# Nanobody mutations against a Bacteroidota Hpt domain-containing protein

The nanobody covers a helical surface on an Hpt domain-containing protein from Bacteroidota, where hydrophobic side chains lie among polar and charged ones. All structures and outcomes here are computed, not measured.

Target sequence: MIVDLSYLRENTGNDPDVLRELAGIFISQVQELNQSMQESLKLRDWDQLARQAHKAKTTVAIMGLHGLAQKLKQLELDILSGKDEDLYAECVSAFLQTSQQAIDELHKLIPDLSLKNT

Starting nanobody: QVQLQESGGGLVQPGGSLRLSCAASGRTSSIDIMGWFRQAPGKGREFVASILWLFGITDYTDSVKGRFTISRDNAKNTMYLQMNNLKPEDTATYYCARADYTLYAESEEEYDHWGQGTQVTVSS

Structure prediction before any mutation:
């Protein structure tokens, strides 16, 4: 389990409604980032990819995903320095996979997340 | 309704310091970001700093890192911007702003509540 529930509970004051709202916002933002990062890769828009990596880093750190946050920080730094371009897609793929695991864990940990069936 | 009021602006010499305050009232959401933007004459508003209120997590634009510190006081519902080592290019109207229901916001269109602004002028 990669989601740090104790960290989340401490910062939400152990309020289940606040925790549910936080989890819902996290899921929505991660899904938006998944789409936008893939588009930036396609267009080779490195300026946008660096900004998206920065946003993603902050977003996942809130859930206690410190390993993923560190990978996203490195991606941002690599883009800004023009290094390791051949690894950007792999880093985005790691973000997609790890963030989906976090989403799945949140659904198990927090009953009645208000996401619609698809 | 959220209402935001900035204070603490003024005229200061290069290298000087100012502390801006943003008093907030009517905050009802548990998940929000408070931020500072600035606008120089003839330019668009640009992001300066933000704080994710619940977590105290901060972010800064590069040109102010190490010089500016954003903070909050939960009891007073007040956000602060401590500005040190001020430079002429920091001259602008400074606005506090709030974004609901988000974990990160850097663009002005993501912020839905704005203060009236306070003028900071850095001049010899």
């Amino acid at each position: 389990m990669i989601v740090d529930l104790s960290y989340l509970r401490e910062n939400t004051g152990n309020d289940p409604d606040v925790l549910r709202e936080l989890a819902g916002i996290f899921i929505s933002q991660v899904q938006e980032l998944n789409q936008s990062m893939q588009e930036s890769l396609k267009l080779r828009d490195w300026d946008q990819l660096a900004r998206q990596a920065h946003k993603a880093k902050t977003t996942v750190a809130i859930m206690g995903l410190h390993g993923l946050a560190q990978k996203l920080k490195q991606l941002e730094l690599d883009i800004l320095s023009g290094k390791d371009e051949d690894l950007y897609a792999e880093c985005v793929s790691a973000f997609l996979q790890t963030s989906q695991q976090a989403i799945d864990e949140l659904h198990k940990l927090i009953p009645d997340l208000s996401l619609k069936n698809t | 309704q959220v209402q935001l009021q900035e204070s603490g602006g003024g005229l200061v010499q290069p290298g000087g310091s100012l502390r801006l305050s943003c008093a907030a009232s009517g905050r009802t959401s548990s998940i929000d970001i408070m931020g500072w933007f600035r606008q120089a004459p003839g330019k668009g508003r640009e992001f300066v700093a933000s704080i994710l209120w619940l977590f105290g997590i901060t972010d800064y634009t590069d040109s102010v890192k190490g010089r500016f510190t954003i903070s909050r006081d939960n009891a007073k519902n007040t956000m602060y911007l401590q500005m040190n080592n001020l430079k002429p290019e920091d001259t602008a109207t400074y606005y506090c702003a709030r974004a609901d229901y988000t974990l990160y916001a850097e663009s002005e269109e993501e912020y839905d509540h704005w203060g009236q602004g306070t003028q900071v002028t850095v001049s010899s």

Numbering is sequential along each chain. Each step mutates the reference, the best design so far, and is compared with it. Mutations are always in the nanobody, and target residues are labelled as such.

## Step 1: Positions 31 and 54

Isoleucine 31 to leucine is paired with leucine 54 to serine. Ile31, in CDR1, lies against target Glu21, Leu22 and Ile25; Leu54, in CDR2, meets target Thr12. Predicted affinity decreases sharply. Leu31 exchanges target Ile25 for Val18, and Ser54 only grazes target Asn11. Altered branching and a smaller, polar side chain may both weaken packing.

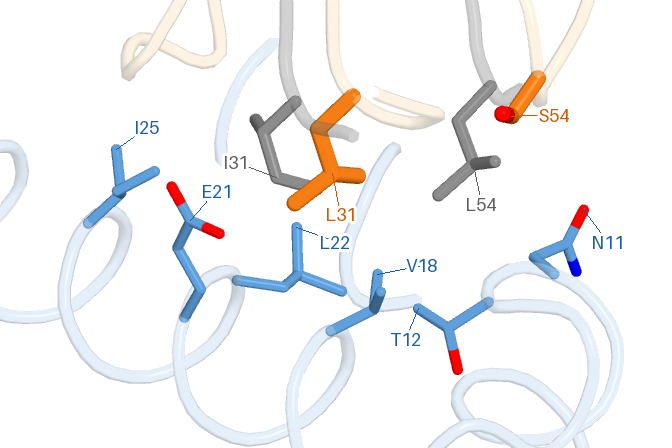
Isoleucine 31 to leucine and leucine 54 to serine near target Thr12, Leu22 and Ile25, with old side chains gray, new ones orange and target residues blue. In every panel, a dashed line is a polar contact in that particular model; the description keeps to bonds found in a majority of the models.

## Step 2: Positions 55 and 106

The mutations are phenylalanine 55 to tyrosine and glutamate 106 to phenylalanine. Phe55, in CDR2, rests on target Asn11, Leu22 and Ile62, while Glu106, in CDR3, has no stable partner. The calculation strongly disfavors the pair. No reliable complex emerges; an added hydroxyl may suit the largely nonpolar site of residue 55 poorly.

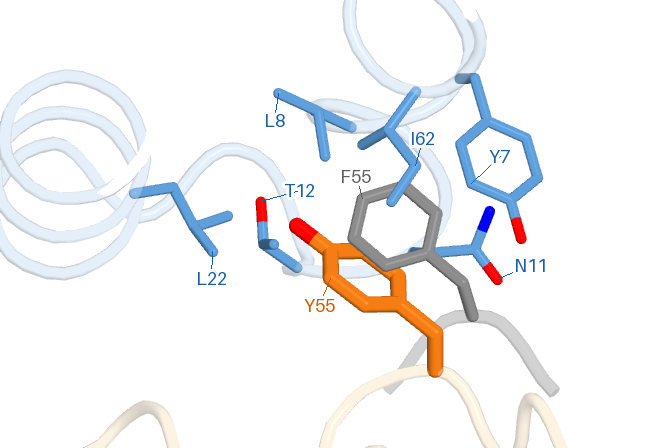
Phenylalanine 55 to tyrosine near target Asn11, Leu22 and Ile62.

## Step 3: Positions 31 and 102

Isoleucine 31 to valine accompanies threonine 102 to aspartate. Ile31 touches target Glu21, Leu22 and Ile25, and Thr102, in CDR3, hydrogen-bonds to target Gln29. The variant scores below the reference. Both new residues keep these partners, but the backbone of nanobody Leu103 loses its hydrogen bond to target Gln29, suggesting a small loop shift.

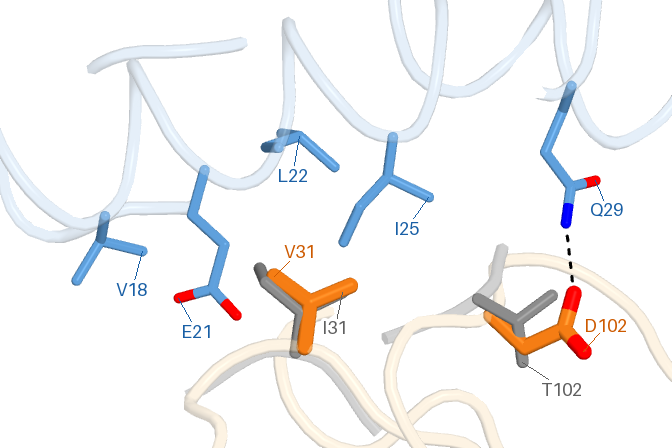
Isoleucine 31 to valine and threonine 102 to aspartate near target Leu22, Ile25 and Gln29.

## Step 4: Positions 54 and 104

This step combines leucine 54 to isoleucine with tyrosine 104 to glutamate. Leu54 contacts target Thr12, and Tyr104, in CDR3, lies across target His54, Lys55 and Thr58. The result is a much poorer predicted binder. Its placement is uncertain, but glutamate probably cannot replace the ring's broad surface, even with a lysine nearby.

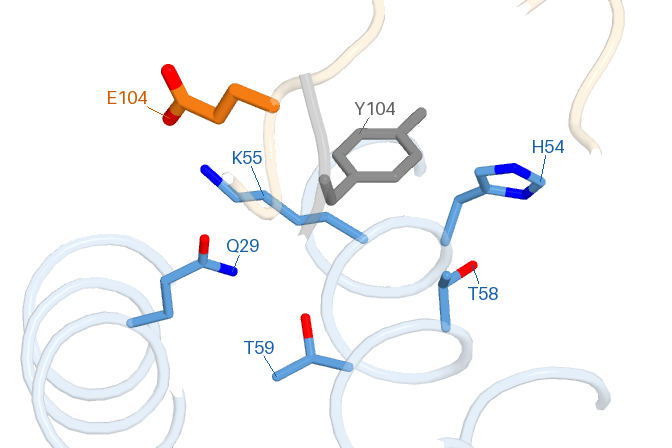
Tyrosine 104 to glutamate, overlaid on the earlier design's pose, near target His54, Lys55 and Thr58.

## Step 5: Positions 55 and 57

Phenylalanine 55 to glutamate is joined by isoleucine 57 to valine. Phe55 covers target Asn11, Leu22 and Ile62, and Ile57 just reaches the last of these. The design scores far below the reference. No dependable binding geometry is found, plausibly because a carboxylate is costly to bury against hydrophobic side chains.

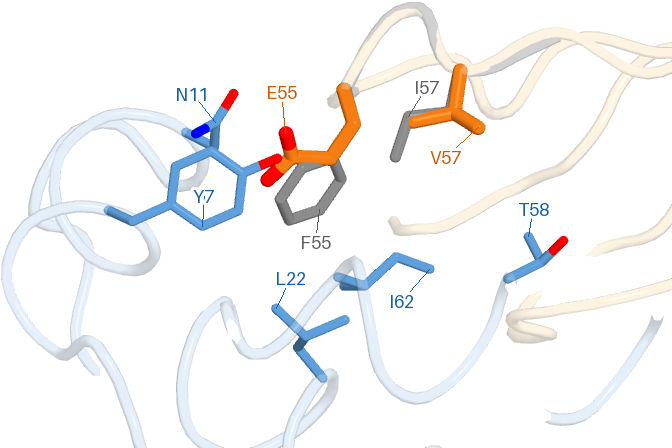
Phenylalanine 55 to glutamate and isoleucine 57 to valine, overlaid on the earlier design's pose, near target Leu22 and Ile62.

## Step 6: Positions 55 and 57

Phenylalanine 55 to glutamate now comes with isoleucine 57 to leucine, again replacing the residues beside target Ile62. Predicted affinity decreases steeply. The complex is again poorly defined. The shared glutamate is the likelier cause, although it is never tested alone.

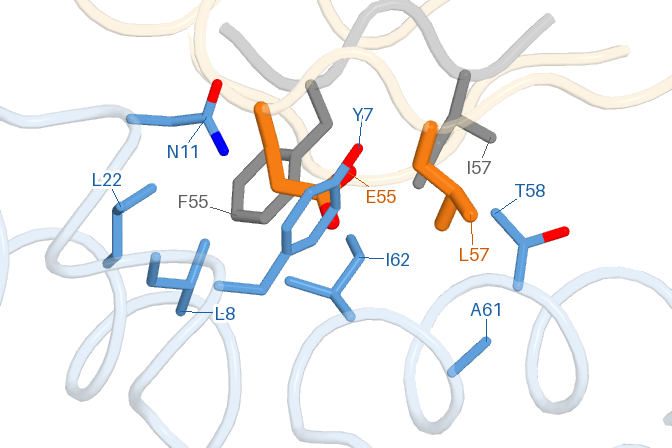
Phenylalanine 55 to glutamate and isoleucine 57 to leucine near target Asn11, Leu22 and Ile62.

## Step 7: Positions 55 and 103

Here the mutations are phenylalanine 55 to methionine and leucine 103 to serine. Both original residues touch target Leu22 and Ile62; Leu103, in CDR3, also meets target Ile25, Phe26 and Gln29. The combination is heavily disfavored by the calculation. It cannot be placed with confidence, perhaps because flexible methionine and small serine leave the hydrophobic patch underfilled.

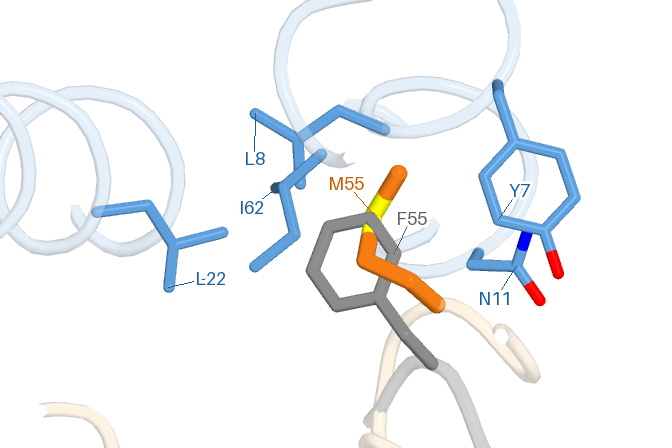
Phenylalanine 55 to methionine near target Asn11, Leu22 and Ile62.

## Step 8: Positions 31 and 104

Isoleucine 31 to tyrosine and tyrosine 104 to tryptophan enlarge residues facing target Glu21, Leu22 and Ile25, and target His54, Lys55 and Thr58, respectively. This is a poorer predicted binder. Tyr31 trades target Ile25 for Val18, and Trp104 loses target Thr58. Nanobody Phe55 also leaves target Leu22 for Leu8, so the extra bulk may reseat the interface.

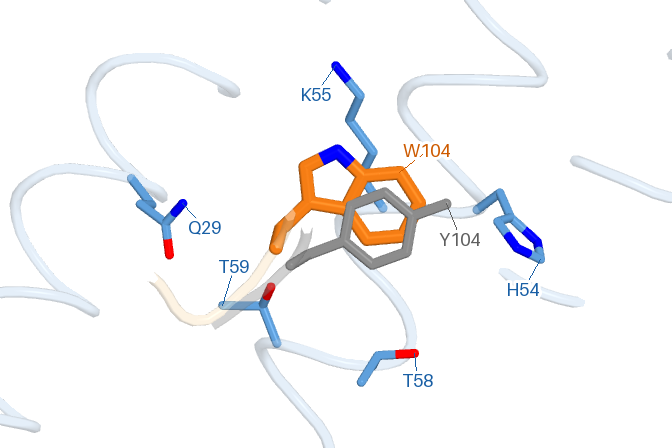
Tyrosine 104 to tryptophan near target His54, Lys55 and Thr58.

## Step 9: Positions 31 and 104

The same residues, with the same starting partners, undergo isoleucine 31 to methionine and tyrosine 104 to glutamine. A large decrease in predicted affinity follows. Met31 preserves the isoleucine's contacts, whereas Gln104 retains only target Thr58. Lost aromatic packing is a likely cause, evidently not offset by a new hydrogen bond from nanobody Glu106 to target His54.

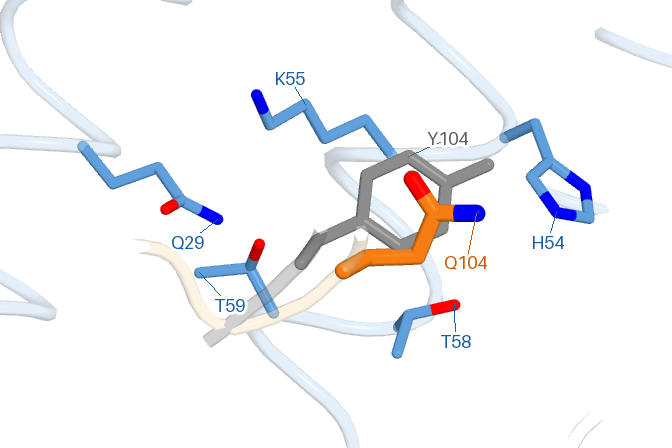
Tyrosine 104 to glutamine near target His54, Lys55 and Thr58.

## Step 10: Positions 52 and 103

Leucine 52 to tyrosine is combined with leucine 103 to arginine. Leu52, in CDR2, touches target Ile62, as does Leu103, which also reaches target Leu22, Ile25, Phe26 and Gln29. The pair scores far below the reference. The prediction settles on no clear arrangement; a long, charged arginine probably mismatches this nonpolar patch, and tyrosine may add crowding.

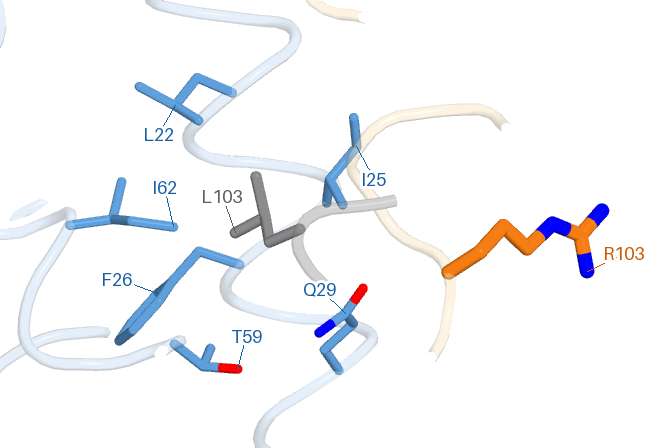
Leucine 103 to arginine, overlaid on the earlier design's pose, near target Leu22, Ile25, Phe26 and Ile62.

## Step 11: Positions 106 and 107

Glutamate 106 to aspartate and serine 107 to arginine alter CDR3 residues that lack persistent target contacts. Predicted affinity increases, and this design becomes the reference. Asp106 brushes target Arg51, while Arg107 brings a like charge close to it, and nanobody Leu103 stops packing against target Gln29. These contacts do not explain the gain.

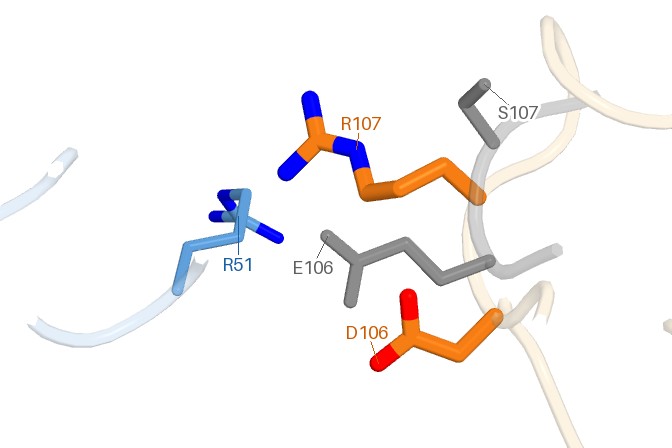
Glutamate 106 to aspartate and serine 107 to arginine near target Arg51.

## Step 12: Positions 102 and 106

Threonine 102 to asparagine is paired with aspartate 106 to glycine. Thr102 hydrogen-bonds to target Gln29, and Asp106 lightly touches target Arg51. The calculation strongly disfavors this variant. Asn102 only skims target Gln29, Gly106 has no stable partner, and nanobody Leu103 loses its backbone hydrogen bond. Glycine's flexibility may help unsettle the loop.

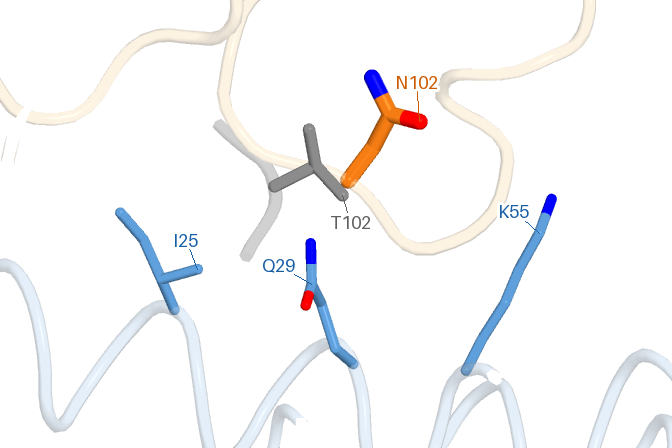
Threonine 102 to asparagine near target Ile25, Gln29 and Lys55.

## Step 13: Positions 33 and 111

Isoleucine 33 to valine, in CDR1, accompanies tyrosine 111 to phenylalanine, in CDR3. Neither original residue consistently touches the target. The design is favored by the calculation and becomes the reference, carrying the mutations of step 11 with it. The new residues make no stable target contacts either, so any benefit is presumably indirect, perhaps through loop support.

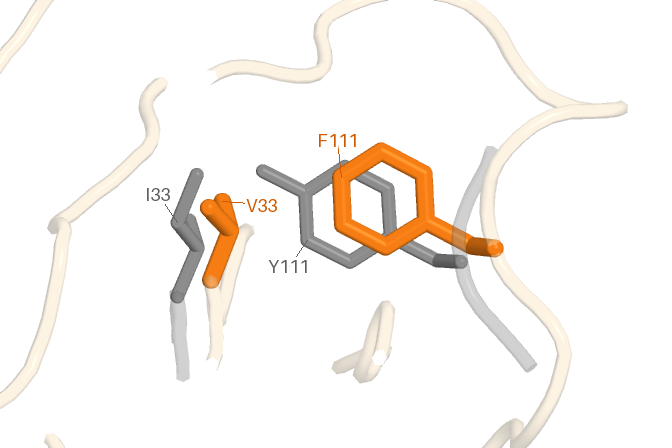
Isoleucine 33 to valine and tyrosine 111 to phenylalanine, with no target residue near enough to draw.

## Step 14: Positions 59 and 101

The mutations are aspartate 59 to isoleucine and tyrosine 101 to phenylalanine. Asp59, in CDR2, hydrogen-bonds to target His54, and Tyr101, in CDR3, rests on target Ile25. Predicted affinity decreases. Ile59 cannot form that bond, Phe101 only grazes target Glu21 and Ile25, and nanobody Leu103 loses target Ile62. These losses probably outweigh a new hydrogen bond between nanobody Ser30 and target Glu21.

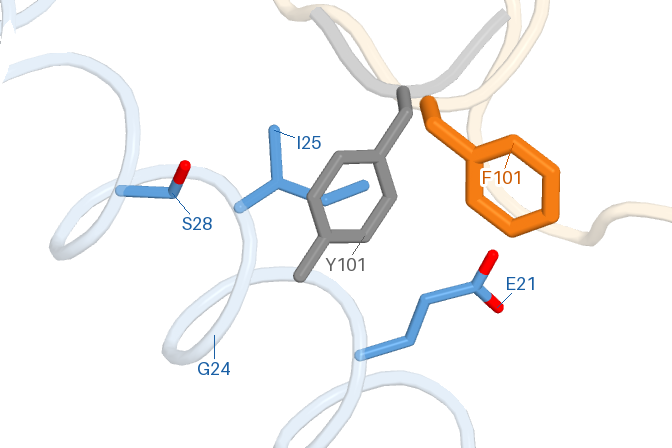
Tyrosine 101 to phenylalanine near target Glu21 and Ile25.

## Step 15: Positions 102 and 104

Threonine 102 to proline comes with tyrosine 104 to phenylalanine. Thr102 hydrogen-bonds to target Gln29; in this reference, Tyr104 hydrogen-bonds to target His54 besides packing against His54, Lys55 and Thr58. A far poorer predicted binder results. No trustworthy complex is obtained. Both mutations remove hydroxyls, and proline may also distort the backbone.

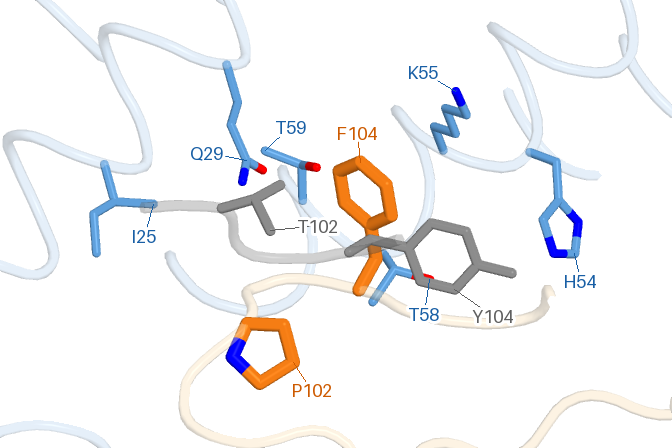
Threonine 102 to proline and tyrosine 104 to phenylalanine near target Gln29, His54 and Lys55.

## Step 16: Positions 102 and 106

Threonine 102 to asparagine is now combined with aspartate 106 to asparagine. Thr102 bonds to target Gln29, and Asp106 here brushes target His54. The variant scores below the reference. Asn102 keeps the hydrogen bond, Asn106 has no lasting contact, and nanobody Tyr101 gains target Glu21. The contacts offer little explanation, though threonine's branching or aspartate's charge may matter.

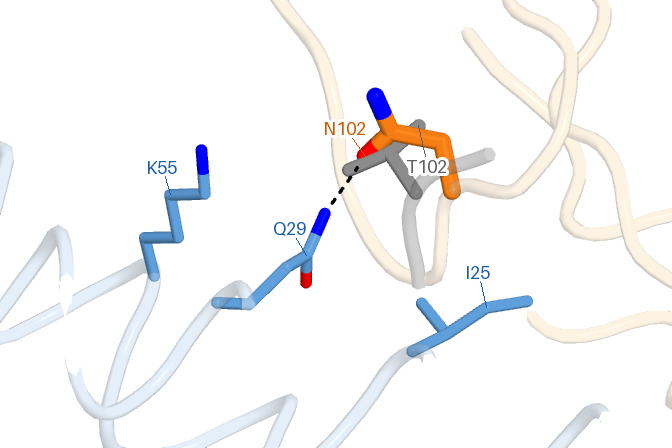
Threonine 102 to asparagine beside target Gln29, with Ile25 and Lys55.

## Step 17: Positions 103 and 104

Leucine 103 to serine and tyrosine 104 to serine shorten adjacent side chains. Leu103 contacts target Leu22, Ile25, Phe26 and Ile62, and Tyr104 spans target His54, Lys55 and Thr58. Predicted affinity decreases greatly. Ser103 hydrogen-bonds to target Gln29 and Thr59, Ser104 keeps only target Lys55, and CDR1 loses contacts. The polar bonds apparently cannot replace the lost packing.

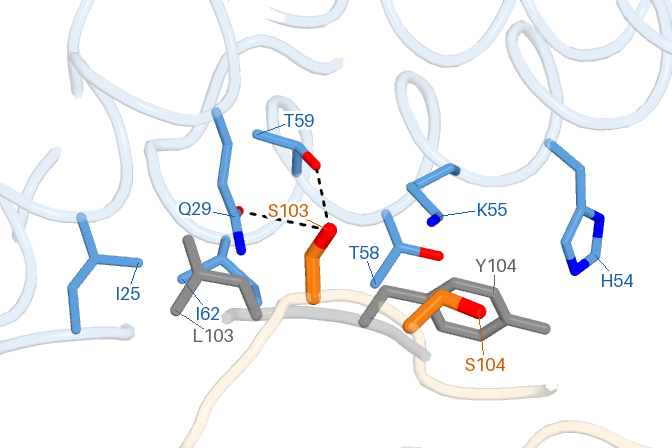
Leucine 103 to serine and tyrosine 104 to serine near target Gln29, Lys55 and Thr59.

## Step 18: Positions 31 and 103

Isoleucine 31 to leucine is paired with leucine 103 to glycine. Both original residues touch target Leu22 and Ile25. The design scores far below the reference. Leu31 retains only target Glu21, and Gly103 scarcely reaches target Gln29. Nanobody Ser29, Thr102 and Tyr104 lose their hydrogen bonds, suggesting that hydrophobic packing helps position the surrounding polar groups.

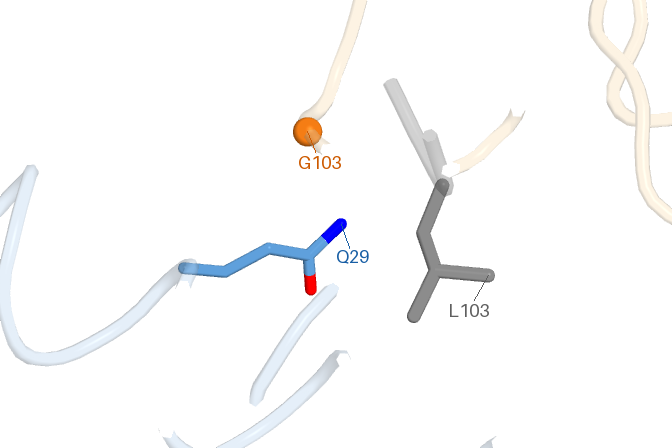
Leucine 103 to glycine, with the old binder overlaid on the new pose, near target Gln29.

## The final design and what the target favors

The best design comes from step 13 and carries isoleucine 33 to valine, glutamate 106 to aspartate, serine 107 to arginine and tyrosine 111 to phenylalanine. It is a much better predicted binder than the start, with a moderately confident modelled interface.

Final nanobody: QVQLQESGGGLVQPGGSLRLSCAASGRTSSIDVMGWFRQAPGKGREFVASILWLFGITDYTDSVKGRFTISRDNAKNTMYLQMNNLKPEDTATYYCARADYTLYADREEEFDHWGQGTQVTVSS

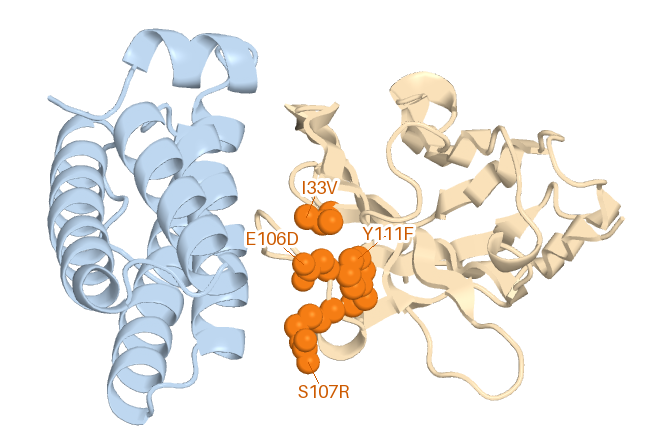
The final complex, with the target pale blue, the nanobody pale orange and side chains that differ from the start as orange spheres.

Because every step changes a pair of residues, individual preferences remain inferences. The predictions favor covering the target's hydrophobic patch of Leu22, Ile25, Phe26 and Ile62 with aliphatic Ile31, Leu52 and Leu103 and aromatic Phe55 and Tyr101. They also favor nanobody Tyr104, whose ring spans target His54, Lys55 and Thr58.

Around this core, the favored design hydrogen-bonds to target Gln29 through Thr102 and the Leu103 backbone, to target His54 through Asp59 and Tyr104, and to target Glu21 through Ser29. Nanobody Glu110 forms a salt bridge with target Lys55.

The predicted gains come from positions with little direct contact. The calculations argue against charged or very small residues in the hydrophobic patch, replacing Tyr104, and disturbing the hydrogen bonds to target Gln29.